# A helical minibinder against a DUF2255 family protein

The starting design is a 67-residue minibinder that rests its third and fourth helices against the target, a DUF2255 family protein from Micrococcales. All structures and binding effects described here are computed predictions, not measurements.

Target sequence: MIAWTPDELRQLKRAGEVRVAGRRADGTSRTPVIVWHVVVDGNLYLRSVKGPEGQWYKGVARYFEGFLAWGDQTRPVTYTLDPTHDAAIDAAYAAKYGTGSATRAITNAVSKQTTLRVDPREVNGPPLDRLGNSRASTTDNAGHG

Starting design: SMKGMNPREKYLYNEMKKAVKEEDREAAYLIMKYVKKHSSPEVTQQLKDLLFDLSGDIFLEVMRKVE

Modelled complex:
Amino acid sequence: MIAWTPDELRQLKRAGEVRVAGRRADGTSRTPVIVWHVVVDGNLYLRSVKGPEGQWYKGVARYFEGFLAWGDQTRPVTYTLDPTHDAAIDAAYAAKYGTGSATRAITNAVSKQTTLRVDPREVNGPPLDRLGNSRASTTDNAGHG
Amino acid sequence: SMKGMNPREKYLYNEMKKAVKEEDREAAYLIMKYVKKHSSPEVTQQLKDLLFDLSGDIFLEVMRKVE
């Protein structure tokens, strides 16, 4: 399991927004969308301000994998629904973004249905047996047809 | 809904639709800022609801600046 580095967490804390996407079936990124995020106790959290009906959330919820971008960085990530820290997350949203109507929208009951913890994932995944990937390549190279 | 809006407010409501469709975030911000300053709380809320309905991400970006 890969964790956010301390440098990444500092960058994420300073960033006013992030861009998020789910992945498609072929592993490519869906269209990234700007969202609000908070860091609480070393963990990165997002919500959909439209709750489960948000289009980016629907894209994420297909596989709970995708991509997170901030500044000029992009990382493959996993998303995990985590409703167990909502009070602290509400407070973090208010501290970061103020107490206006947008914060009320992202801290209401509908948005809380979509509280996601975001964790980095391996860029390539655990390596499979090289023979599995090499077997496909070896078959092509051997002219196996 | 444009119920209870004067002609300028109806114009701005339609301009908000256009701004969001074109992803003109600056125009959306300026419209919301103007309406918040010069229109009733009811008309302001109608514009917030429109913006929210049209785009959650533009809504968050604009309201961060206006609020």

On binder helix 3, F52 and D53 meet the target loop carrying V49 and K50. Along helix 4, D57 lies against target V33 and I34, L60 and R64 share target W36, and F59 and M63 touch target A102. The binder's last residue, E67, hydrogen bonds to target S101.

Each mutant is made from, and compared with, the best design so far, called the parent.

## F52I

Binder F52 lies against target V49 and K50 and makes a backbone hydrogen bond to K50. The affinity prediction for F52I is a decline from the parent. The mutant has no reliable modelled position, so its contacts are unknown. A shorter, branched side chain may cover this loop less well than a ring.

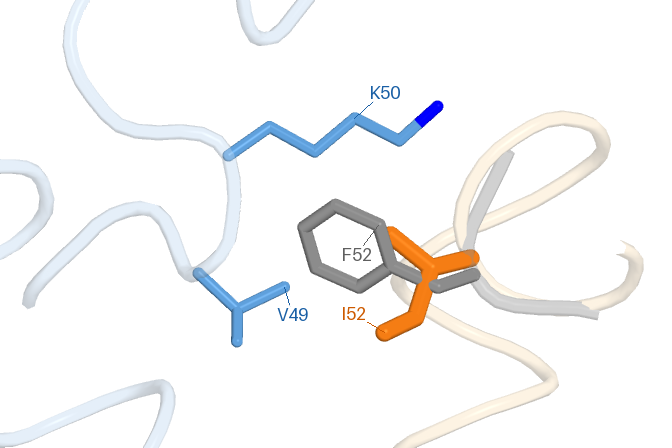
F52I overlaid on the parent's pose near target V49 and K50, with the old side chain gray, the new one orange and target residues blue. Throughout, dashed lines are the polar contacts of just the one model drawn; the description keeps to bonds found in a majority of the models.

## E67F

Binder E67 touches target G100 and hydrogen bonds to both the backbone and side chain of S101. In the predictions, E67F appears to compromise binding. No convincing complex emerges. Phenylalanine's side chain cannot make those hydrogen bonds, a likely cost.

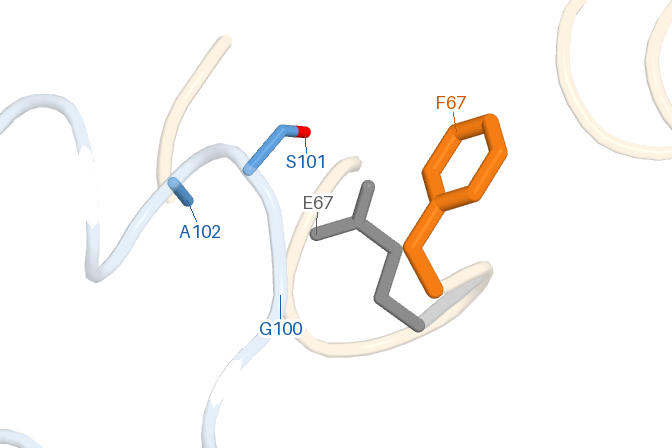
E67F overlaid on the parent's pose, beside target G100, S101 and A102.

## E67Q

This mutation turns the same glutamate, the partner of target S101, into a neutral amide. With E67Q present, the binder's hold is expected to loosen. Its placement is again uncertain. Glutamine has a similar size and can still hydrogen bond, which suggests that the charged carboxylate itself matters.

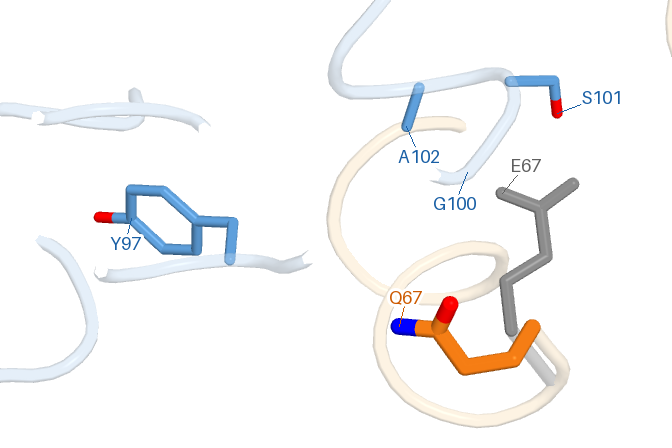
E67Q overlaid on the parent's pose, beside target Y97, G100, S101 and A102.

## G56D

Binder G56, in helix 4, only grazes target V49 and K50. Predicted affinity for G56D falls below the parent's. The model cannot place this mutant with confidence. There may be little room for a charged side chain so near the loop.

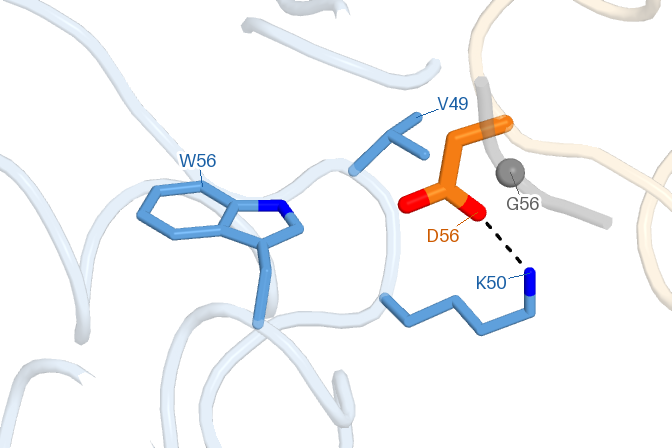
G56D with target V49, K50 and W56.

## D57R

Binder D57 rests on the target strand residues V33 and I34. By the calculations, D57R appears to weaken binding. No dependable contacts are available, but a long, positive side chain may fit poorly against this nonpolar patch.

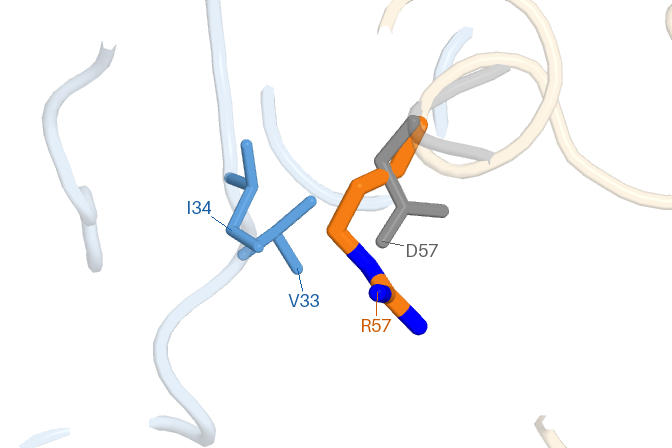
D57R overlaid on the parent's pose, next to target V33 and I34.

## L60W

Binder L60 nestles against target W36 and V49. Provided L60W is present, the modelled hold on the target loosens. The binding mode is unresolved, and the indole is plausibly too bulky for the space leucine fills.

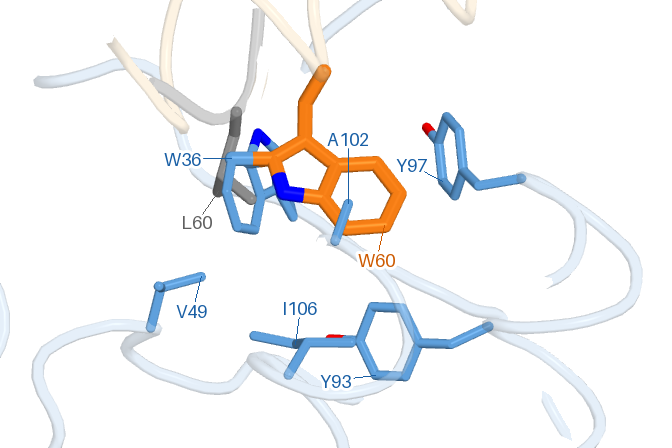
L60W among target W36, V49, Y93, Y97, A102 and I106.

## F52Y

This mutation adds a hydroxyl to the binder ring that covers target V49 and K50. The affinity prediction for F52Y is an improvement over the parent. Y52 keeps the old contacts and adds a hydrogen bond to the backbone of target V49, while binder F59 also reaches V49. The hydroxyl probably secures the loop without sacrificing aromatic packing. F52Y is carried forward.

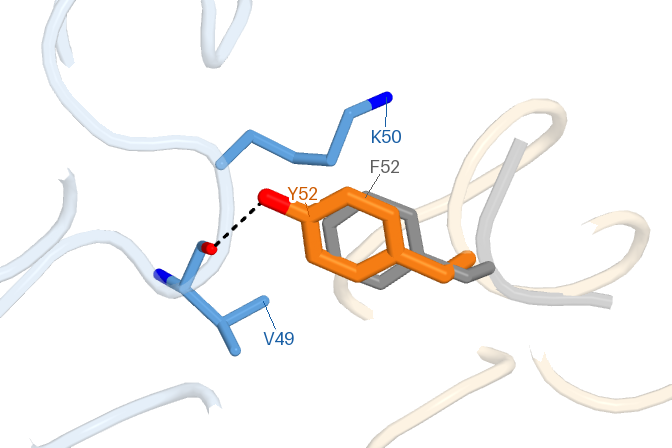
F52Y with target V49 and K50.

## R64W

In the new parent, binder R64 lies against target G16 and W36. According to the modelling, R64W appears to boost binding greatly. W64 contacts target W36 and Y97 and hydrogen bonds to the Y97 backbone. Neighbouring contacts shift: binder L60 gains target A102, M63 moves from A102 to S101, and F59 leaves V49. An indole likely suits this site by offering both a flat face for the aromatic residues and an NH for a backbone carbonyl. This mutant becomes the parent.

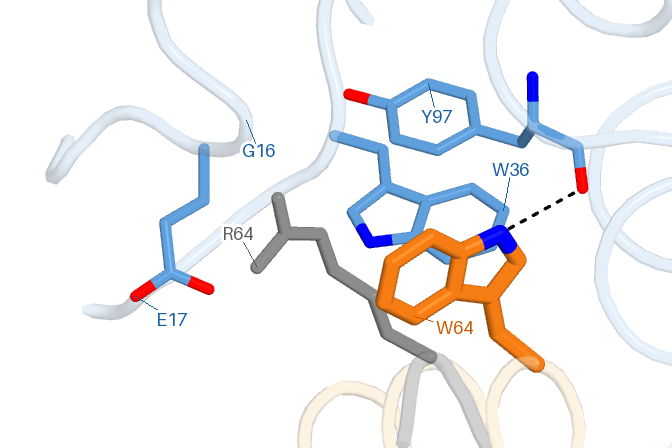
R64W with target G16, E17, W36 and Y97.

## S1M, Y52F and W64Y

Binder S1 has no lasting contact with the target, while Y52 and W64 bond to the backbones of target V49 and Y97. With these three mutations, the hold is expected to loosen sharply. M1 stays off the interface. F52 and Y64 keep their packing partners, but both of those bonds disappear, although F52 makes a backbone bond to target K50. The lost bonds are a likely cause, but the mutations' effects cannot be separated.

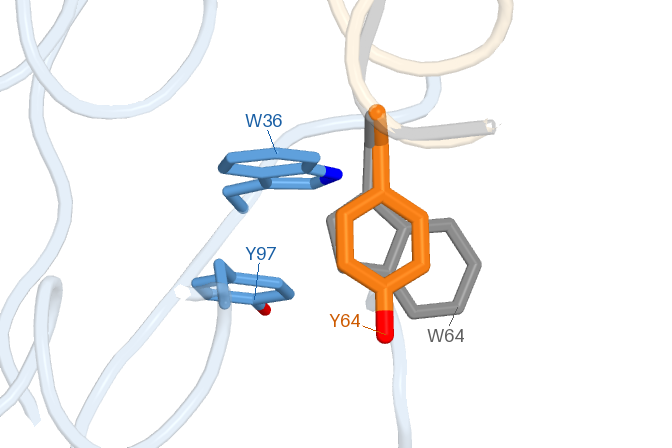
W64Y from this triple mutant, with target W36 and Y97.

## Y52F, G56D and W64Y

The same two aromatic swaps now accompany a change at binder G56, which skims target V49 and K50. Predicted affinity shows a steep decline from the parent. D56 touches V49 and forms a salt bridge with K50, but binder D53 loses its backbone bond to K50. The bonds to the target V49 and Y97 backbones are also gone. The new charge pair apparently cannot offset these losses.

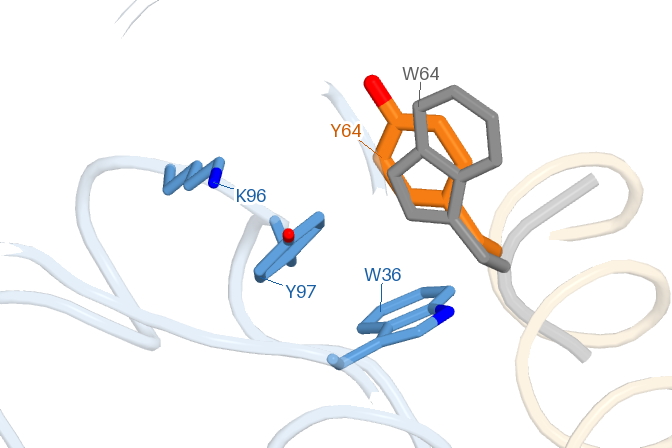
W64Y from this combination, with target W36, K96 and Y97.

## D57P

In this parent, binder D57 leans on target I34. In the predictions, D57P appears to compromise binding severely. The binder sits differently, with P57 against target Y97 and G98. Proline restricts the backbone and lacks an amide hydrogen, which in this particular sequence may alter how helix 4 meets the target.

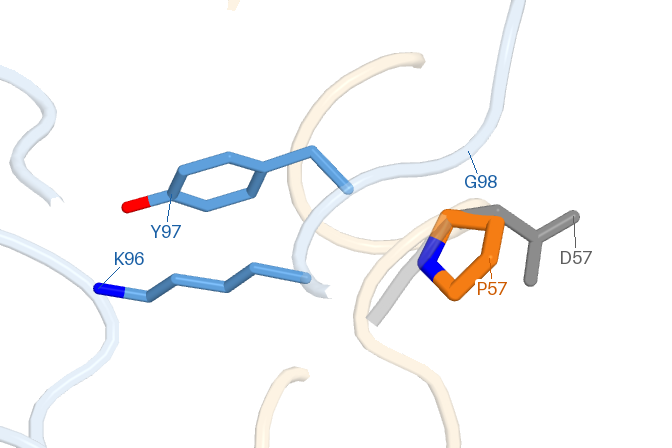
D57P near target K96, Y97 and G98, with the parent overlaid on the mutant's pose.

## L60I

Binder L60 now touches target W36, V49 and A102. Provided L60I is present, the computed hold is far looser. I60 keeps those partners, but binder W64 loses its bond to target Y97. Binder D57 trades target I34 for a hydrogen bond to W56, and F59 gains target S101. Branching close to the backbone may nudge the helix out of position. Together with L60W, this suggests that shape matters here as well as hydrophobicity.

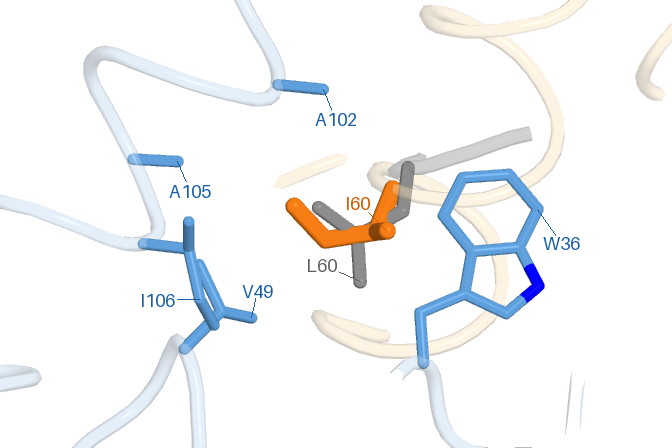
L60I among target W36, V49, A102, A105 and I106.

## E61Y

Binder E61, in helix 4, makes no consistent target contact. The affinity prediction for E61Y is a gain over the parent. Y61 only brushes target E17, but binder R25, in helix 2, now forms a salt bridge with it. Binder K48, M63 and E67 give up some contact with target S101. The benefit may be indirect, since removing a negative charge near E17 could ease its pairing with R25. E61Y joins the parent.

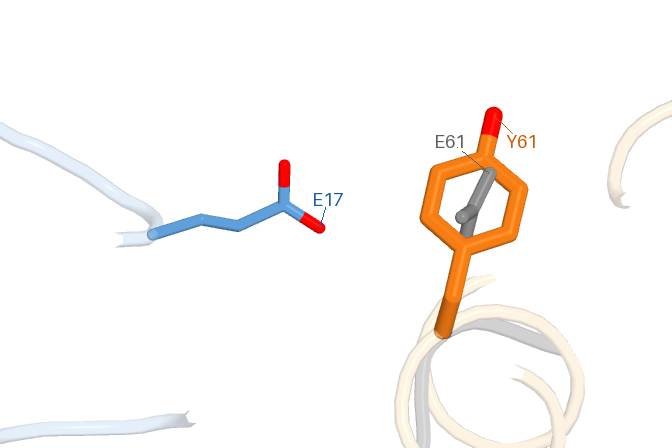
E61Y with target E17.

## K48Q

Binder K48, in helix 3, makes only glancing contact with target S101. By the calculations, K48Q appears to be neutral. Q48 hydrogen bonds to S101, but may simply be replacing a comparable bond to water. The parent keeps K48.

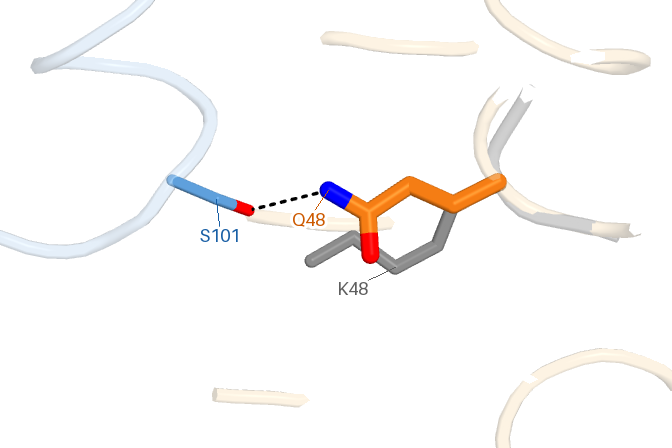
K48Q with target S101.

## R25V, F59A and E67K

Binder R25 pairs with target E17, F59 rests on target A105, and E67 bonds to target S101. With all three mutations present, the hold is predicted to loosen greatly. No trustworthy arrangement is found. Removing a salt bridge partner, shrinking a hydrophobic side chain and reversing the terminal residue's charge could each contribute.

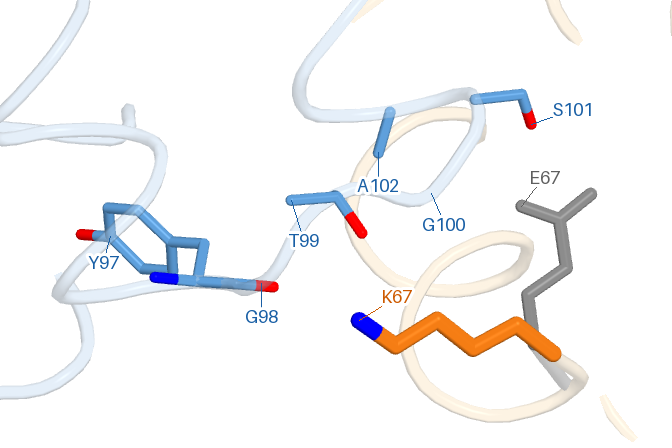
E67K from this triple mutant, overlaid on the parent's pose beside target Y97 through A102.

## R25S

Here binder R25, the salt bridge partner of target E17, changes alone. Predicted affinity for R25S declines from the parent. S25 makes no stable target contact. Binder K48 gains a hydrogen bond to target S101 but also sits near the like-charged target R104. The result supports a useful role for the salt bridge.

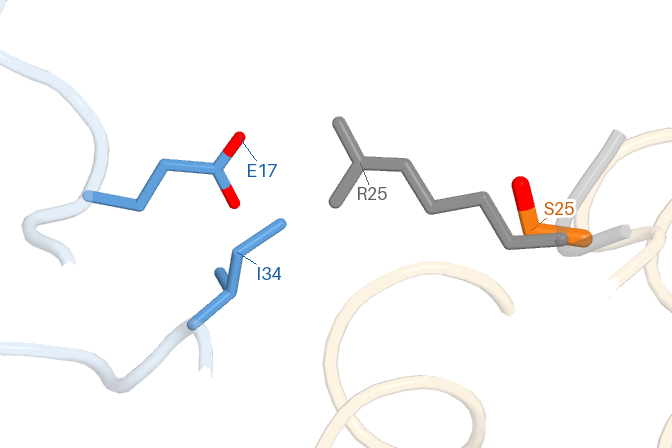
R25S with target E17 and I34.

## Q45K, D57P and W64H

Binder Q45, in helix 3, has no regular target partner. In this parent D57 touches target V33 and I34, and W64 lies against target W36 and Y97 without its earlier hydrogen bond. According to the modelling, the combination appears to boost binding. K45 remains free of the target, P57 sits against target V33 and W56, and H64 keeps the aromatic contacts while bonding to the Y97 backbone. Binder E67 also regains packing against target S101.

Histidine, like tryptophan, offers a ring NH, which may help, but no single mutation can be credited. D57P alone fared far worse in an earlier parent, so its effect probably depends on the surrounding sequence. All three mutations are kept.

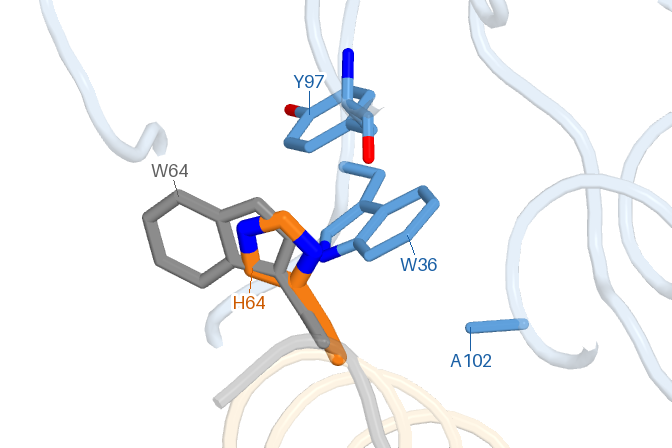
W64H from this triple mutant, with target W36, Y97 and A102.

## The design with Q45K, F52Y, D57P, E61Y and R64H

This last mutant is the best design overall. Its predicted binding is far better than the starting design's, and its interface is modelled with confidence.

Final sequence: SMKGMNPREKYLYNEMKKAVKEEDREAAYLIMKYVKKHSSPEVTKQLKDLLYDLSGPIFLYVMHKVE

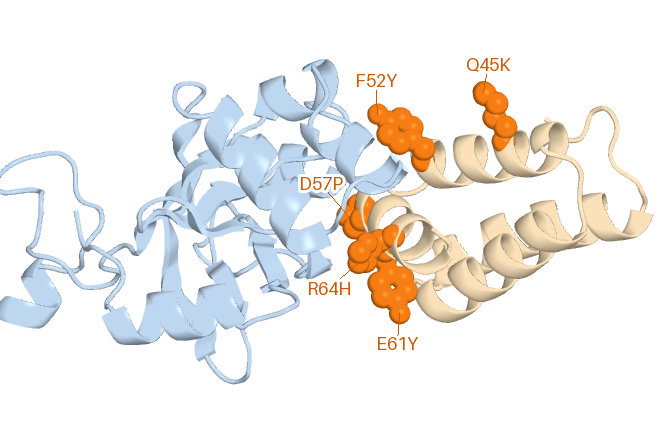
The final complex, with the target pale blue, the binder pale orange and side chains that differ from the start as orange spheres.

## What this target wants from a binder

The predictions favor a closely fitted hydrophobic centre flanked by hydrogen bonds to the target backbone. Leucine at binder position 60 fills that centre against target W36, V49, A102 and I106, with binder F59 alongside. On either side they favor rings that can donate a hydrogen bond: tyrosine at 52 for target V49, and tryptophan or, in the final combination, histidine at 64 for target Y97.

At the edges, they favor glutamate at binder position 67 for target S101, and arginine at 25 for target E17, with tyrosine rather than glutamate nearby at 61. Binder D53 contributes a backbone bond to target K50.

The predictions argue against isoleucine at 52, tryptophan or isoleucine at 60, aspartate at 56, arginine at 57, and loss of the charge at 25 or 67. Proline at 57 is supported only in the company of the final design's other mutations.